# Mutating a nanobody against the UPF0235 protein CfE428DRAFT_3040

The target is the bacterial UPF0235 protein CfE428DRAFT_3040.

Target sequence: MIGKAILRLRIVPNARRSEVVGVHGDAVKVKVQAPAMDGKANEALRDFLAEVLTVPARAVEIVAGEKSRDKVVAIADLETDEARRRLLGKSQP

Starting nanobody, numbered sequentially: QVQLVESGGGLVQAGGSLRLSCTASGYTSDPFIMAWYRQAPGKERELVAAIIIDGSTDYADSVKGRFTISRDNTKNTVSLQMDSLKPEDTAVYYCNAKLWRDGGPLYEDFWGQGTQVTVSS

Structure prediction before any mutation:
């Protein structure tokens, strides 16, 4: 139970590759290698976050902003501060 | 056990305002998100506004600048102030709460029964 994370993300679709690029206010800004259409960007985002955070893809759920660039994501078995540290450590804006 | 009760719906003229309220009871921990959804006839249910336990908010593009979500944890109430209402806002509005779970799914959704909002032109 301990270690459920909530992340606010700002998404930039249509990138050459997925990567964390810094912060946008309280959100982590993430480029996503996928078109801006439908669920492709969301699926790419889930896969990318799972890889970076070292959690299963099913542990990552978009809980708000599914059709928006401003998304809220829930992560199982990870604390919010640790999730942010892993994401921003990869980017070092 | 968990119950969400909406109030504040009704009939209002375009340009007018309404304030929806949702009172939650029966949960043992604070929801990590409380939200308002709406469903118009013939349309899919859509997110209107959400408020996260840290106080941050998220809004559908169609309501940004017109609607304001707020939360009072001491009264277990989430509210939606709806200003500059348009006929397109006509829908049943549902309160939603997401609570973390131990084991099984990551969280559990709870829904109110809905309250009708009708905006006449």
């Amino acid at each position: 139970m301990i270690g459920k994370a909530i992340l606010r993300l700002r998404i930039v679709p249509n990138a050459r590759r997925s990567e964390v690029v810094g912060v946008h206010g309280d959100a982590v800004k993430v480029k996503v290698q996928a078109p801006a259409m439908d669920g492709k960007a969301n699926e790419a985002l889930r896969d990318f976050l799972a890889e970076v955070l070292t959690v299963p893809a099913r542990a990552v759920e978009i809980v708000a902003g599914e059709k928006s660039r401003d998304k809220v994501v829930a992560i199982a078995d990870l604390e919010t501060d640790e999730a942010r540290r892993r994401l921003l450590g990869k980017s070092q804006p | 056990q968990v119950q969400l009760v909406e109030s504040g719906g009704g009939l209002v003229q375009a340009g007018g305002s309404l304030r929806l309220s949702c009172t939650a009871s029966g949960y043992t921990s604070d929801p990590f998100i409380m939200a308002w959804y709406r469903q118009a006839p013939g349309k899919e249910r859509e997110l209107v506004a959400a408020i996260i336990i840290d106080g941050s908010t998220d809004y559908a593009d169609s309501v940004k600048g017109r609607f304001t979500i707020s939360r009072d944890n001491t009264k277990n109430t989430v509210s939606l102030q709806m200003d500059s209402l348009k006929p397109e806002d006509t829908a049943v509005y549902y309160c939603n709460a997401k609570l973390w779970r131990d084991g099984g799914p990551l969280y559990e959704d709870f829904w109110g029964q809905g309250t009708q909002v009708t905006v006449s032109s």

All structures here are computer models, and the effects on binding are predicted from them rather than measured.

## I52Y/T57Y

What happens with two tyrosines in CDR2?

Prediction: The candidate ranks lower than the starting design, which remains the reference. Ile52 originally rests against target Ile6 and Val72, and Thr57 makes a backbone hydrogen bond to target Arg8. The mutant cannot be placed reliably, perhaps because the rings crowd this strand surface.

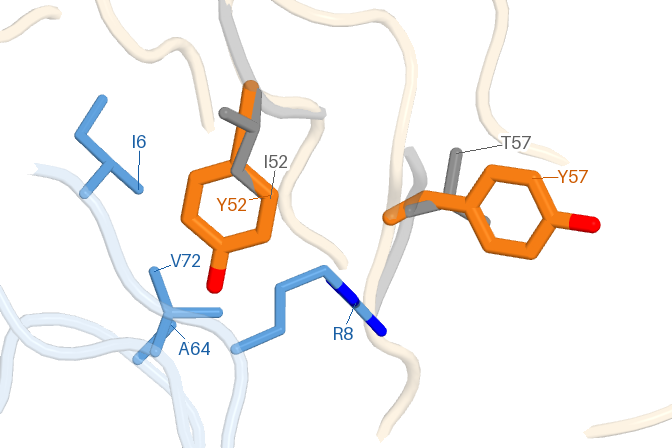
I52Y/T57Y overlaid on the reference pose near target Ile6, Arg8 and Val72, with old side chains gray, new ones orange and target residues blue. Dashes in these pictures mark polar contacts in a single prediction; the text counts only contacts that most of the models share.

## I52E

Does glutamate suit position 52?

Prediction: It is expected to make a weaker binder. No dependable pose emerges, but a charge is probably a poor replacement for isoleucine against the nonpolar target residues Ile6 and Val72.

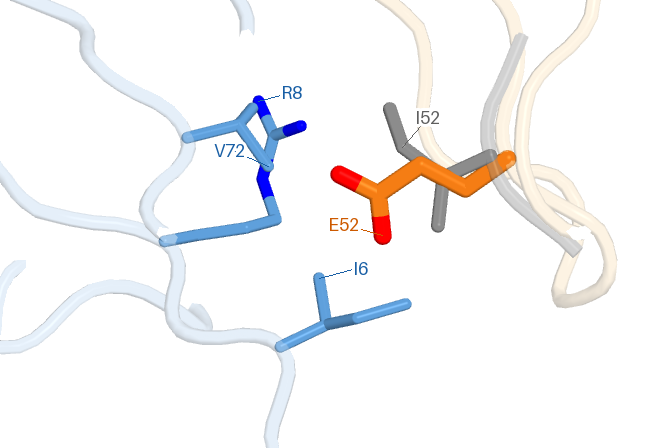
I52E overlaid near target Ile6, Arg8 and Val72.

## L106R/Y107W

Can CDR3 take arginine and tryptophan?

Prediction: The pair diminishes predicted binding. Leu106 nestles among target Lys4, Glu61, Ala74 and Ala76, while Tyr107 covers target Val63. The new pose is uncertain, and either the added charge or the bulk could be responsible.

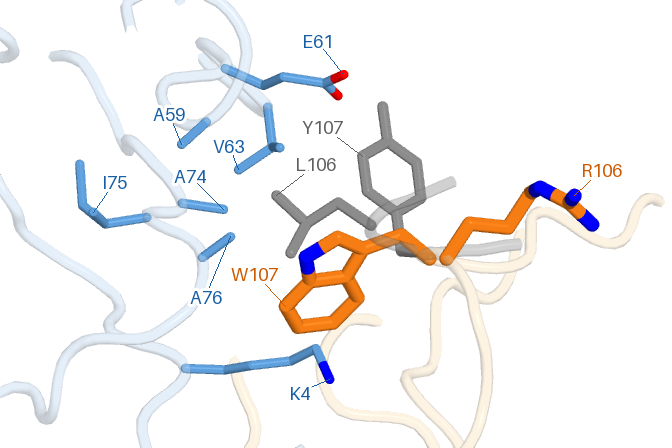
L106R/Y107W overlaid near target Lys4, Glu61, Val63 and Ala74.

## I33L/S56G/R101K

What does one modest change in each CDR do?

Prediction: This candidate ranks higher and becomes the reference. In CDR1, Leu33 meets target Val72, whereas Ile33 met Val63. Positions 56 and 101 still only graze target Arg8 and Lys4, respectively, and Ile52 gains contact with Arg8. Improved nonpolar fit is plausible, but no single mutation can be credited.

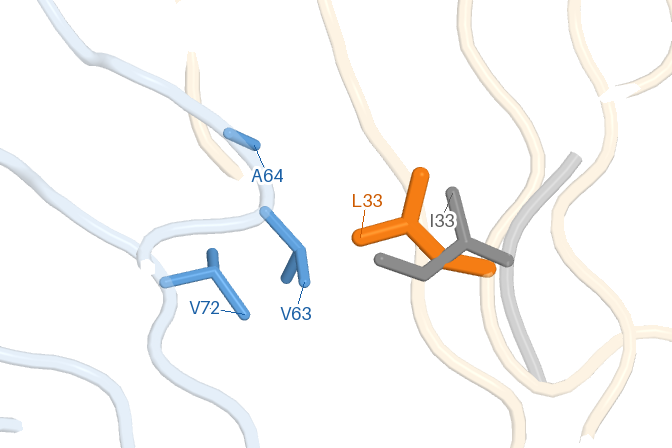
I33L beside target Val63, Ala64 and Val72.

## F32D/Y107F

How do aspartate in CDR1 and phenylalanine in CDR3 fare?

Prediction: The candidate is expected to bind far worse. In the reference, Phe32 lies against target Ile6, and Tyr107 against target Glu61 and Val63. The mutant has no reliable pose; putting a charge beside Ile6 looks more disruptive than removing a hydroxyl, though both happen together.

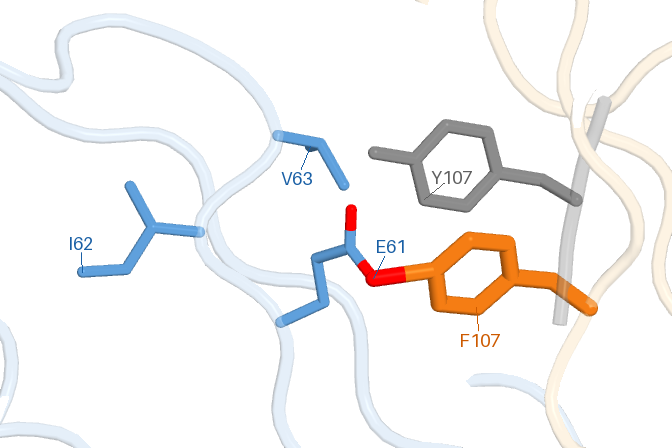
Y107F beside target Glu61 and Val63.

## D30N

What if CDR1 loses a negative charge?

Prediction: The mutation greatly boosts predicted binding and joins the reference. Neither Asp30 nor Asn30 touches the target consistently, so direct contacts do not explain the gain. Elsewhere, binder Asp58 gains a salt bridge to target Arg8, and binder Trp100 trades target Ile6 for Ala5, suggesting an indirect adjustment.

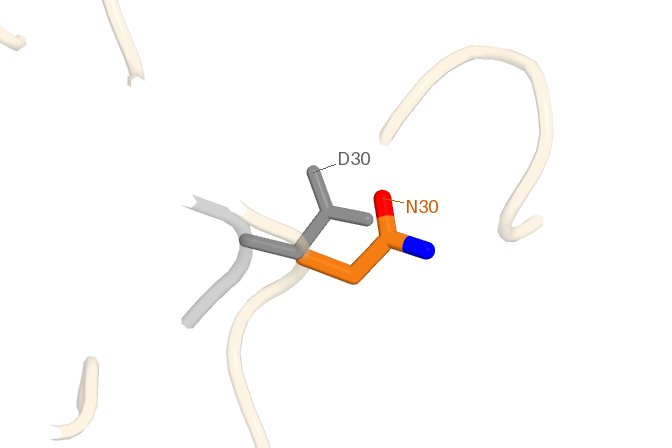
D30N, with no target residue close enough to draw.

## F32I/G56F/K101L

Do three hydrophobic replacements suit the loops?

Prediction: They rank far lower, with no trustworthy pose. Phe32 gives up the ring that meets target Ile6, and a ring replaces Gly56, which skims target Arg8 and Asp26 and may have little room. Lys101 hydrogen-bonds to target Lys4 through the backbone, which leucine could in principle also do.

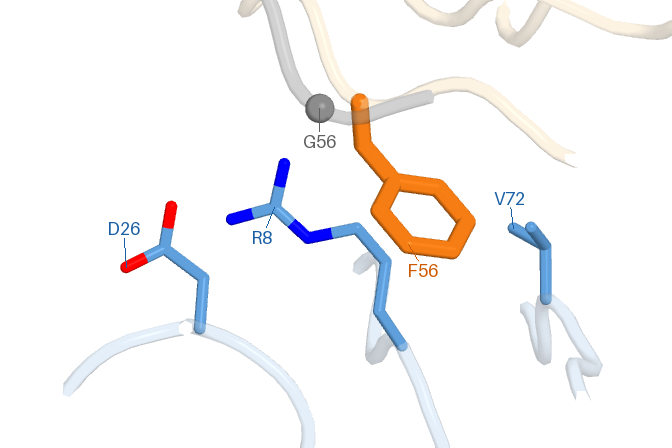
G56F beside target Arg8, Asp26 and Val72.

## W100F

What does a smaller aromatic residue do at CDR3 position 100?

Prediction: This candidate is expected to be a much weaker binder. Trp100 spans target Lys4, Ala5 and Ala74. With phenylalanine the pose becomes uncertain, possibly because the smaller ring fits poorly with the rest of the loop unchanged.

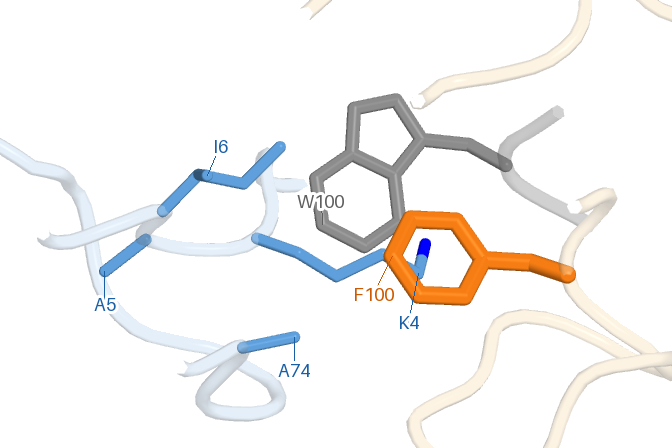
W100F beside target Lys4, Ala5, Ile6 and Ala74.

## F32T/Y59F/Y107H

What follows from replacing an aromatic residue in each CDR?

Prediction: The complex is predicted to be strongly destabilized, and no clear pose remains. Phe32 and Tyr107 cover target Ile6 and Val63, which threonine and histidine may shield less well. Binder Tyr59 has no persistent target contact to lose.

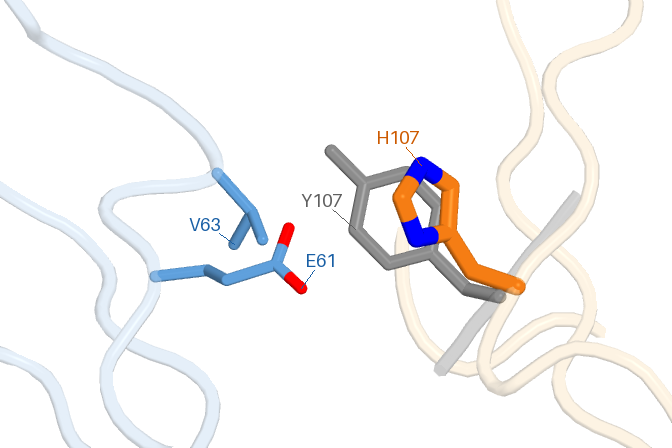
Y107H overlaid near target Glu61 and Val63.

## L33F/K98D

How does a ring at 33 combine with a charge reversal in CDR3?

Prediction: The combination ranks much lower. Leu33 contacts target Val72, and Lys98 leans on target Val63. The mutant cannot be positioned with confidence; phenylalanine may be too large, and aspartate lacks lysine's long nonpolar stem.

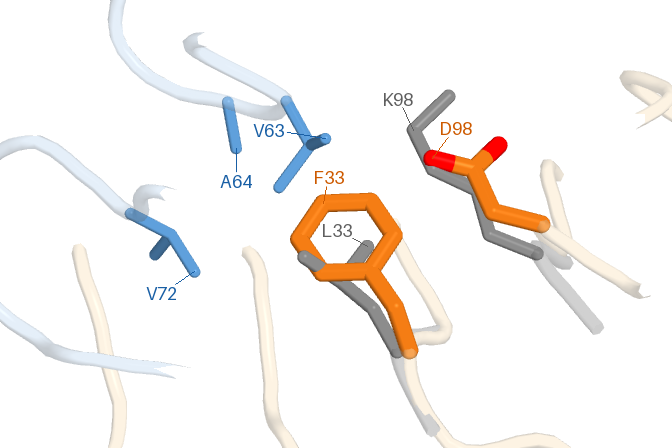
L33F/K98D overlaid near target Val63, Ala64 and Val72.

## L33N/I52V

Can the binder residues facing target Val72 become asparagine and valine?

Prediction: Expected binding falls sharply. Leu33 and Ile52 share that valine, and Ile52 also reaches target Ile6 and Arg8. The pose is unresolved, but both mutations remove nonpolar surface that probably helps cover this patch.

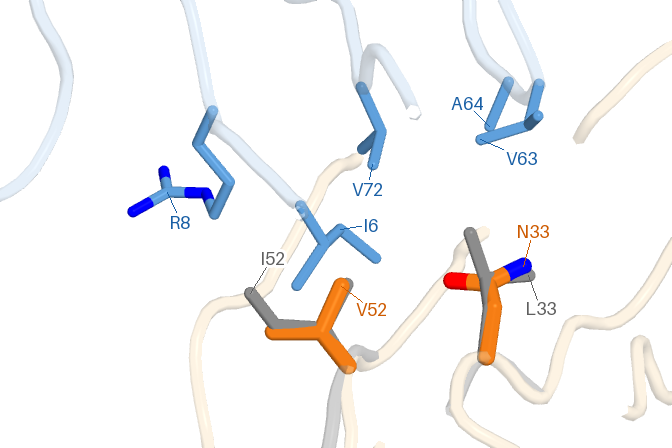
L33N/I52V overlaid near target Ile6, Arg8 and Val72.

## I52N

Is a neutral polar residue suitable at 52?

Prediction: Asparagine is predicted to bind far worse, with no convincing pose. Its amide likely cannot reproduce isoleucine's fit against target Ile6, Arg8 and Val72. Together with I52E, this suggests a need for nonpolar contact.

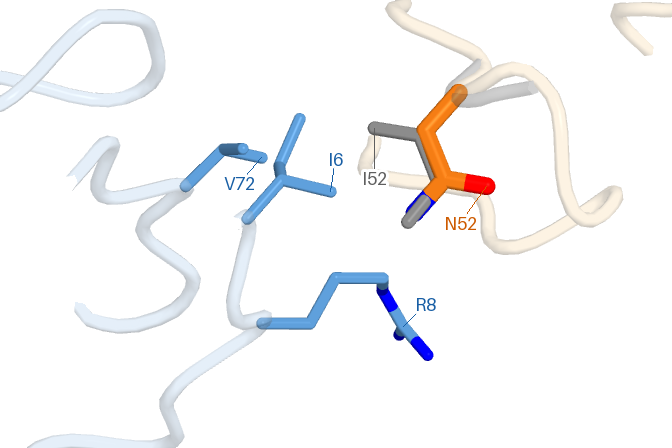
I52N overlaid near target Ile6, Arg8 and Val72.

## L33V/G56S/D102T

What do valine, serine and threonine bring to these loop positions?

Prediction: The candidate ranks far below the reference and has no settled pose. Valine shortens the side chain touching target Val72, serine adds bulk near target Arg8 and Asp26, and threonine cannot keep Asp102's salt bridge to target Lys4. Any of these could contribute.

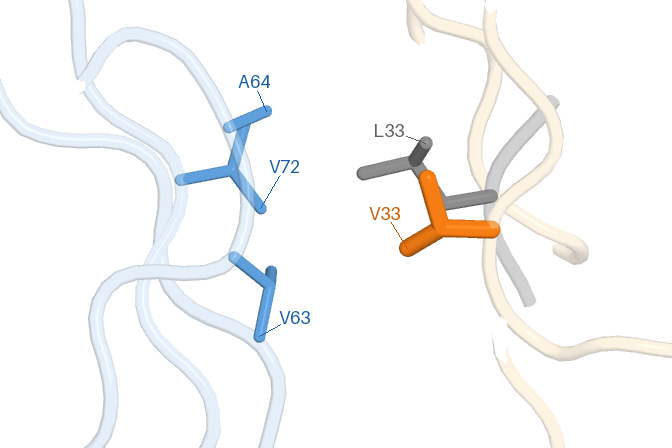
L33V beside target Val63, Ala64 and Val72.

## W100D

Could an acid at 100 pair with target Lys4?

Prediction: The mutation is predicted to destabilize the complex severely. No reliable pose supports such a pairing, and aspartate probably offers too little surface to replace the ring lying across target Lys4, Ala5 and Ala74.

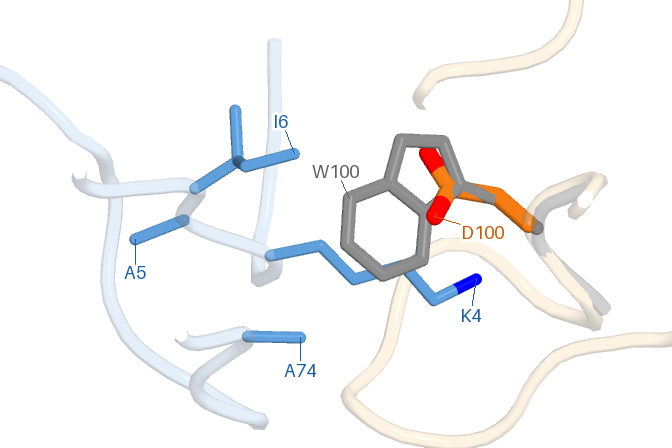
W100D overlaid near target Lys4, Ala5 and Ala74.

## F32R

Can arginine stand in for Phe32?

Prediction: The result is expected to be a far weaker binder. Its placement is uncertain, but a charged tip seems ill suited to target Ile6, which the phenyl ring covers in the reference.

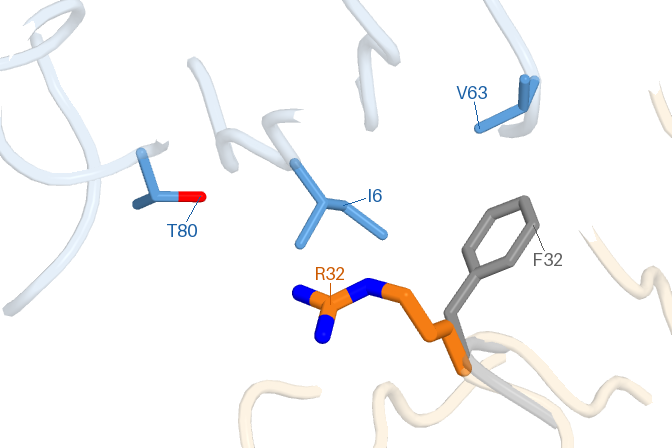
F32R overlaid near target Ile6 and Val63.

## F32G

What if position 32 has no side chain?

Prediction: Glycine greatly diminishes predicted binding and leaves the pose undefined. It removes the ring that contacts target Ile6 and may also loosen CDR1.

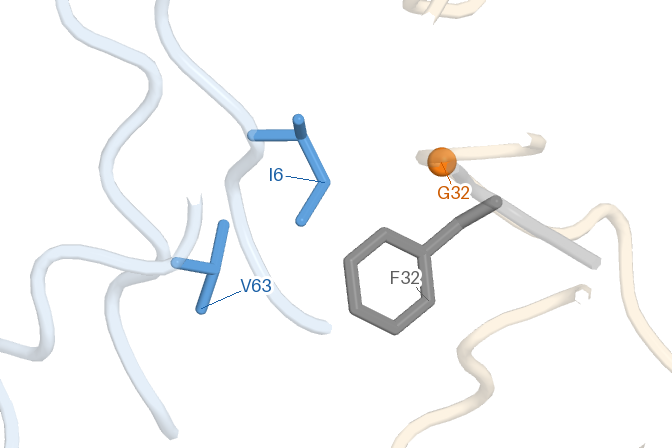
F32G beside target Ile6 and Val63.

## W100F/D102E

How does phenylalanine at 100 behave alongside a longer acid at 102?

Prediction: The pair ranks higher and becomes the reference. Phe100 keeps target Lys4 and Ala74, loses Ala5 and adds Met1 and Ile6. Glu102 only brushes target Met1, without Asp102's salt bridge to Lys4, while binder Phe32 gains target Val63.

Since W100F alone ranks far lower, the glutamate may let the loop seat the smaller ring differently. D102E is not tested alone.

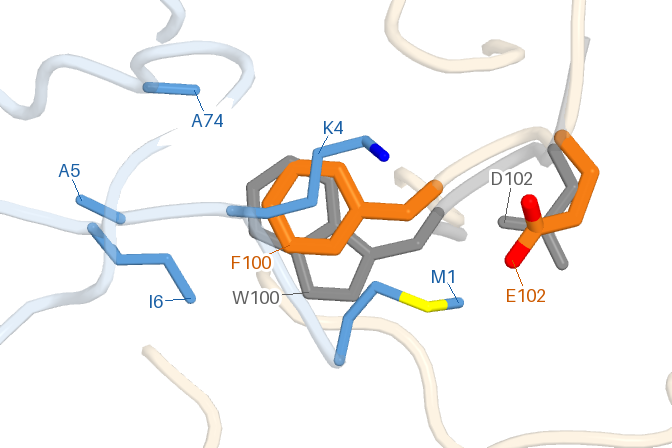
W100F/D102E beside target Met1, Lys4, Ile6 and Ala74.

## F32V/K98W/F100D

What happens when both phenylalanines change and position 98 gains a ring?

Prediction: This candidate is expected to bind much worse and is not retained. Phe32 meets target Ile6 and Val63, Lys98 shares Val63, and Phe100 covers target Met1, Lys4, Ile6 and Ala74. With no dependable new pose, lost aromatic coverage is a likely cause, and tryptophan may add crowding.

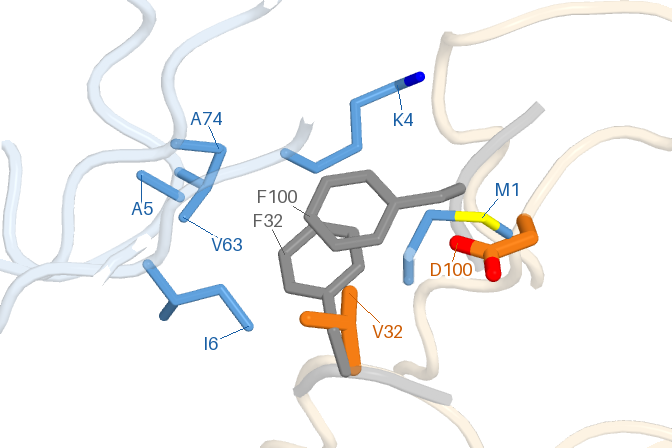
F32V/F100D overlaid near target Lys4, Ile6, Val63 and Ala74.

## The resulting design

The best design carries D30N/I33L/S56G/W100F/R101K/D102E. It ranks far higher than the start, and its modelled interface is moderately confident.

Final sequence: QVQLVESGGGLVQAGGSLRLSCTASGYTSNPFLMAWYRQAPGKERELVAAIIIDGGTDYADSVKGRFTISRDNTKNTVSLQMDSLKPEDTAVYYCNAKLFKEGGPLYEDFWGQGTQVTVSS

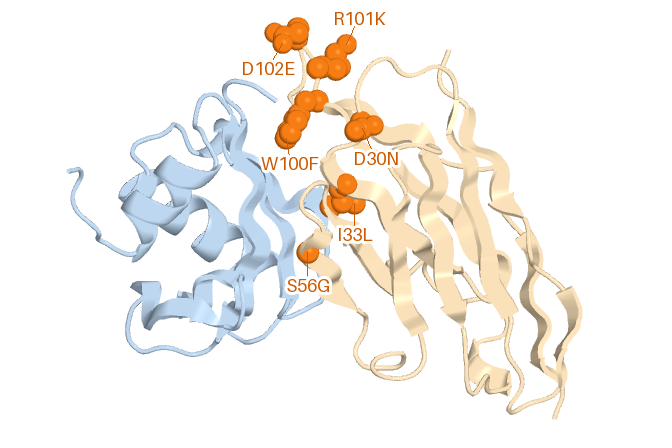
The whole complex, with the target pale blue, the binder pale orange and side chains that differ from the start as orange spheres.

## What does this target want from a binder?

The predictions favor nonpolar coverage of the target strands bearing Ile6, Val63, Val72 and Ala74. On the binder, that means phenylalanine at 32, leucine at 33, isoleucine at 52 and an aromatic ring at 100, where phenylalanine is favored only alongside Glu102. Lys98, Leu106 and Tyr107 complete the coverage, though they are only changed in combinations. Asparagine is strongly preferred to aspartate at 30, despite making no steady contact.

Polar contacts border this patch in the model. Binder Thr57 and Asp58 engage target Arg8, while framework Glu44, Asp61 and Lys64 form salt bridges with target Lys67, Arg69 and Asp70, respectively. Some like charges also lie close together there, and the value of these bridges is untested.

The predictions argue against shrinking or charging position 32, making 52 polar, or putting aspartate at 100. They also favor judging nearby CDR3 mutations together, since one residue can change the outcome of another.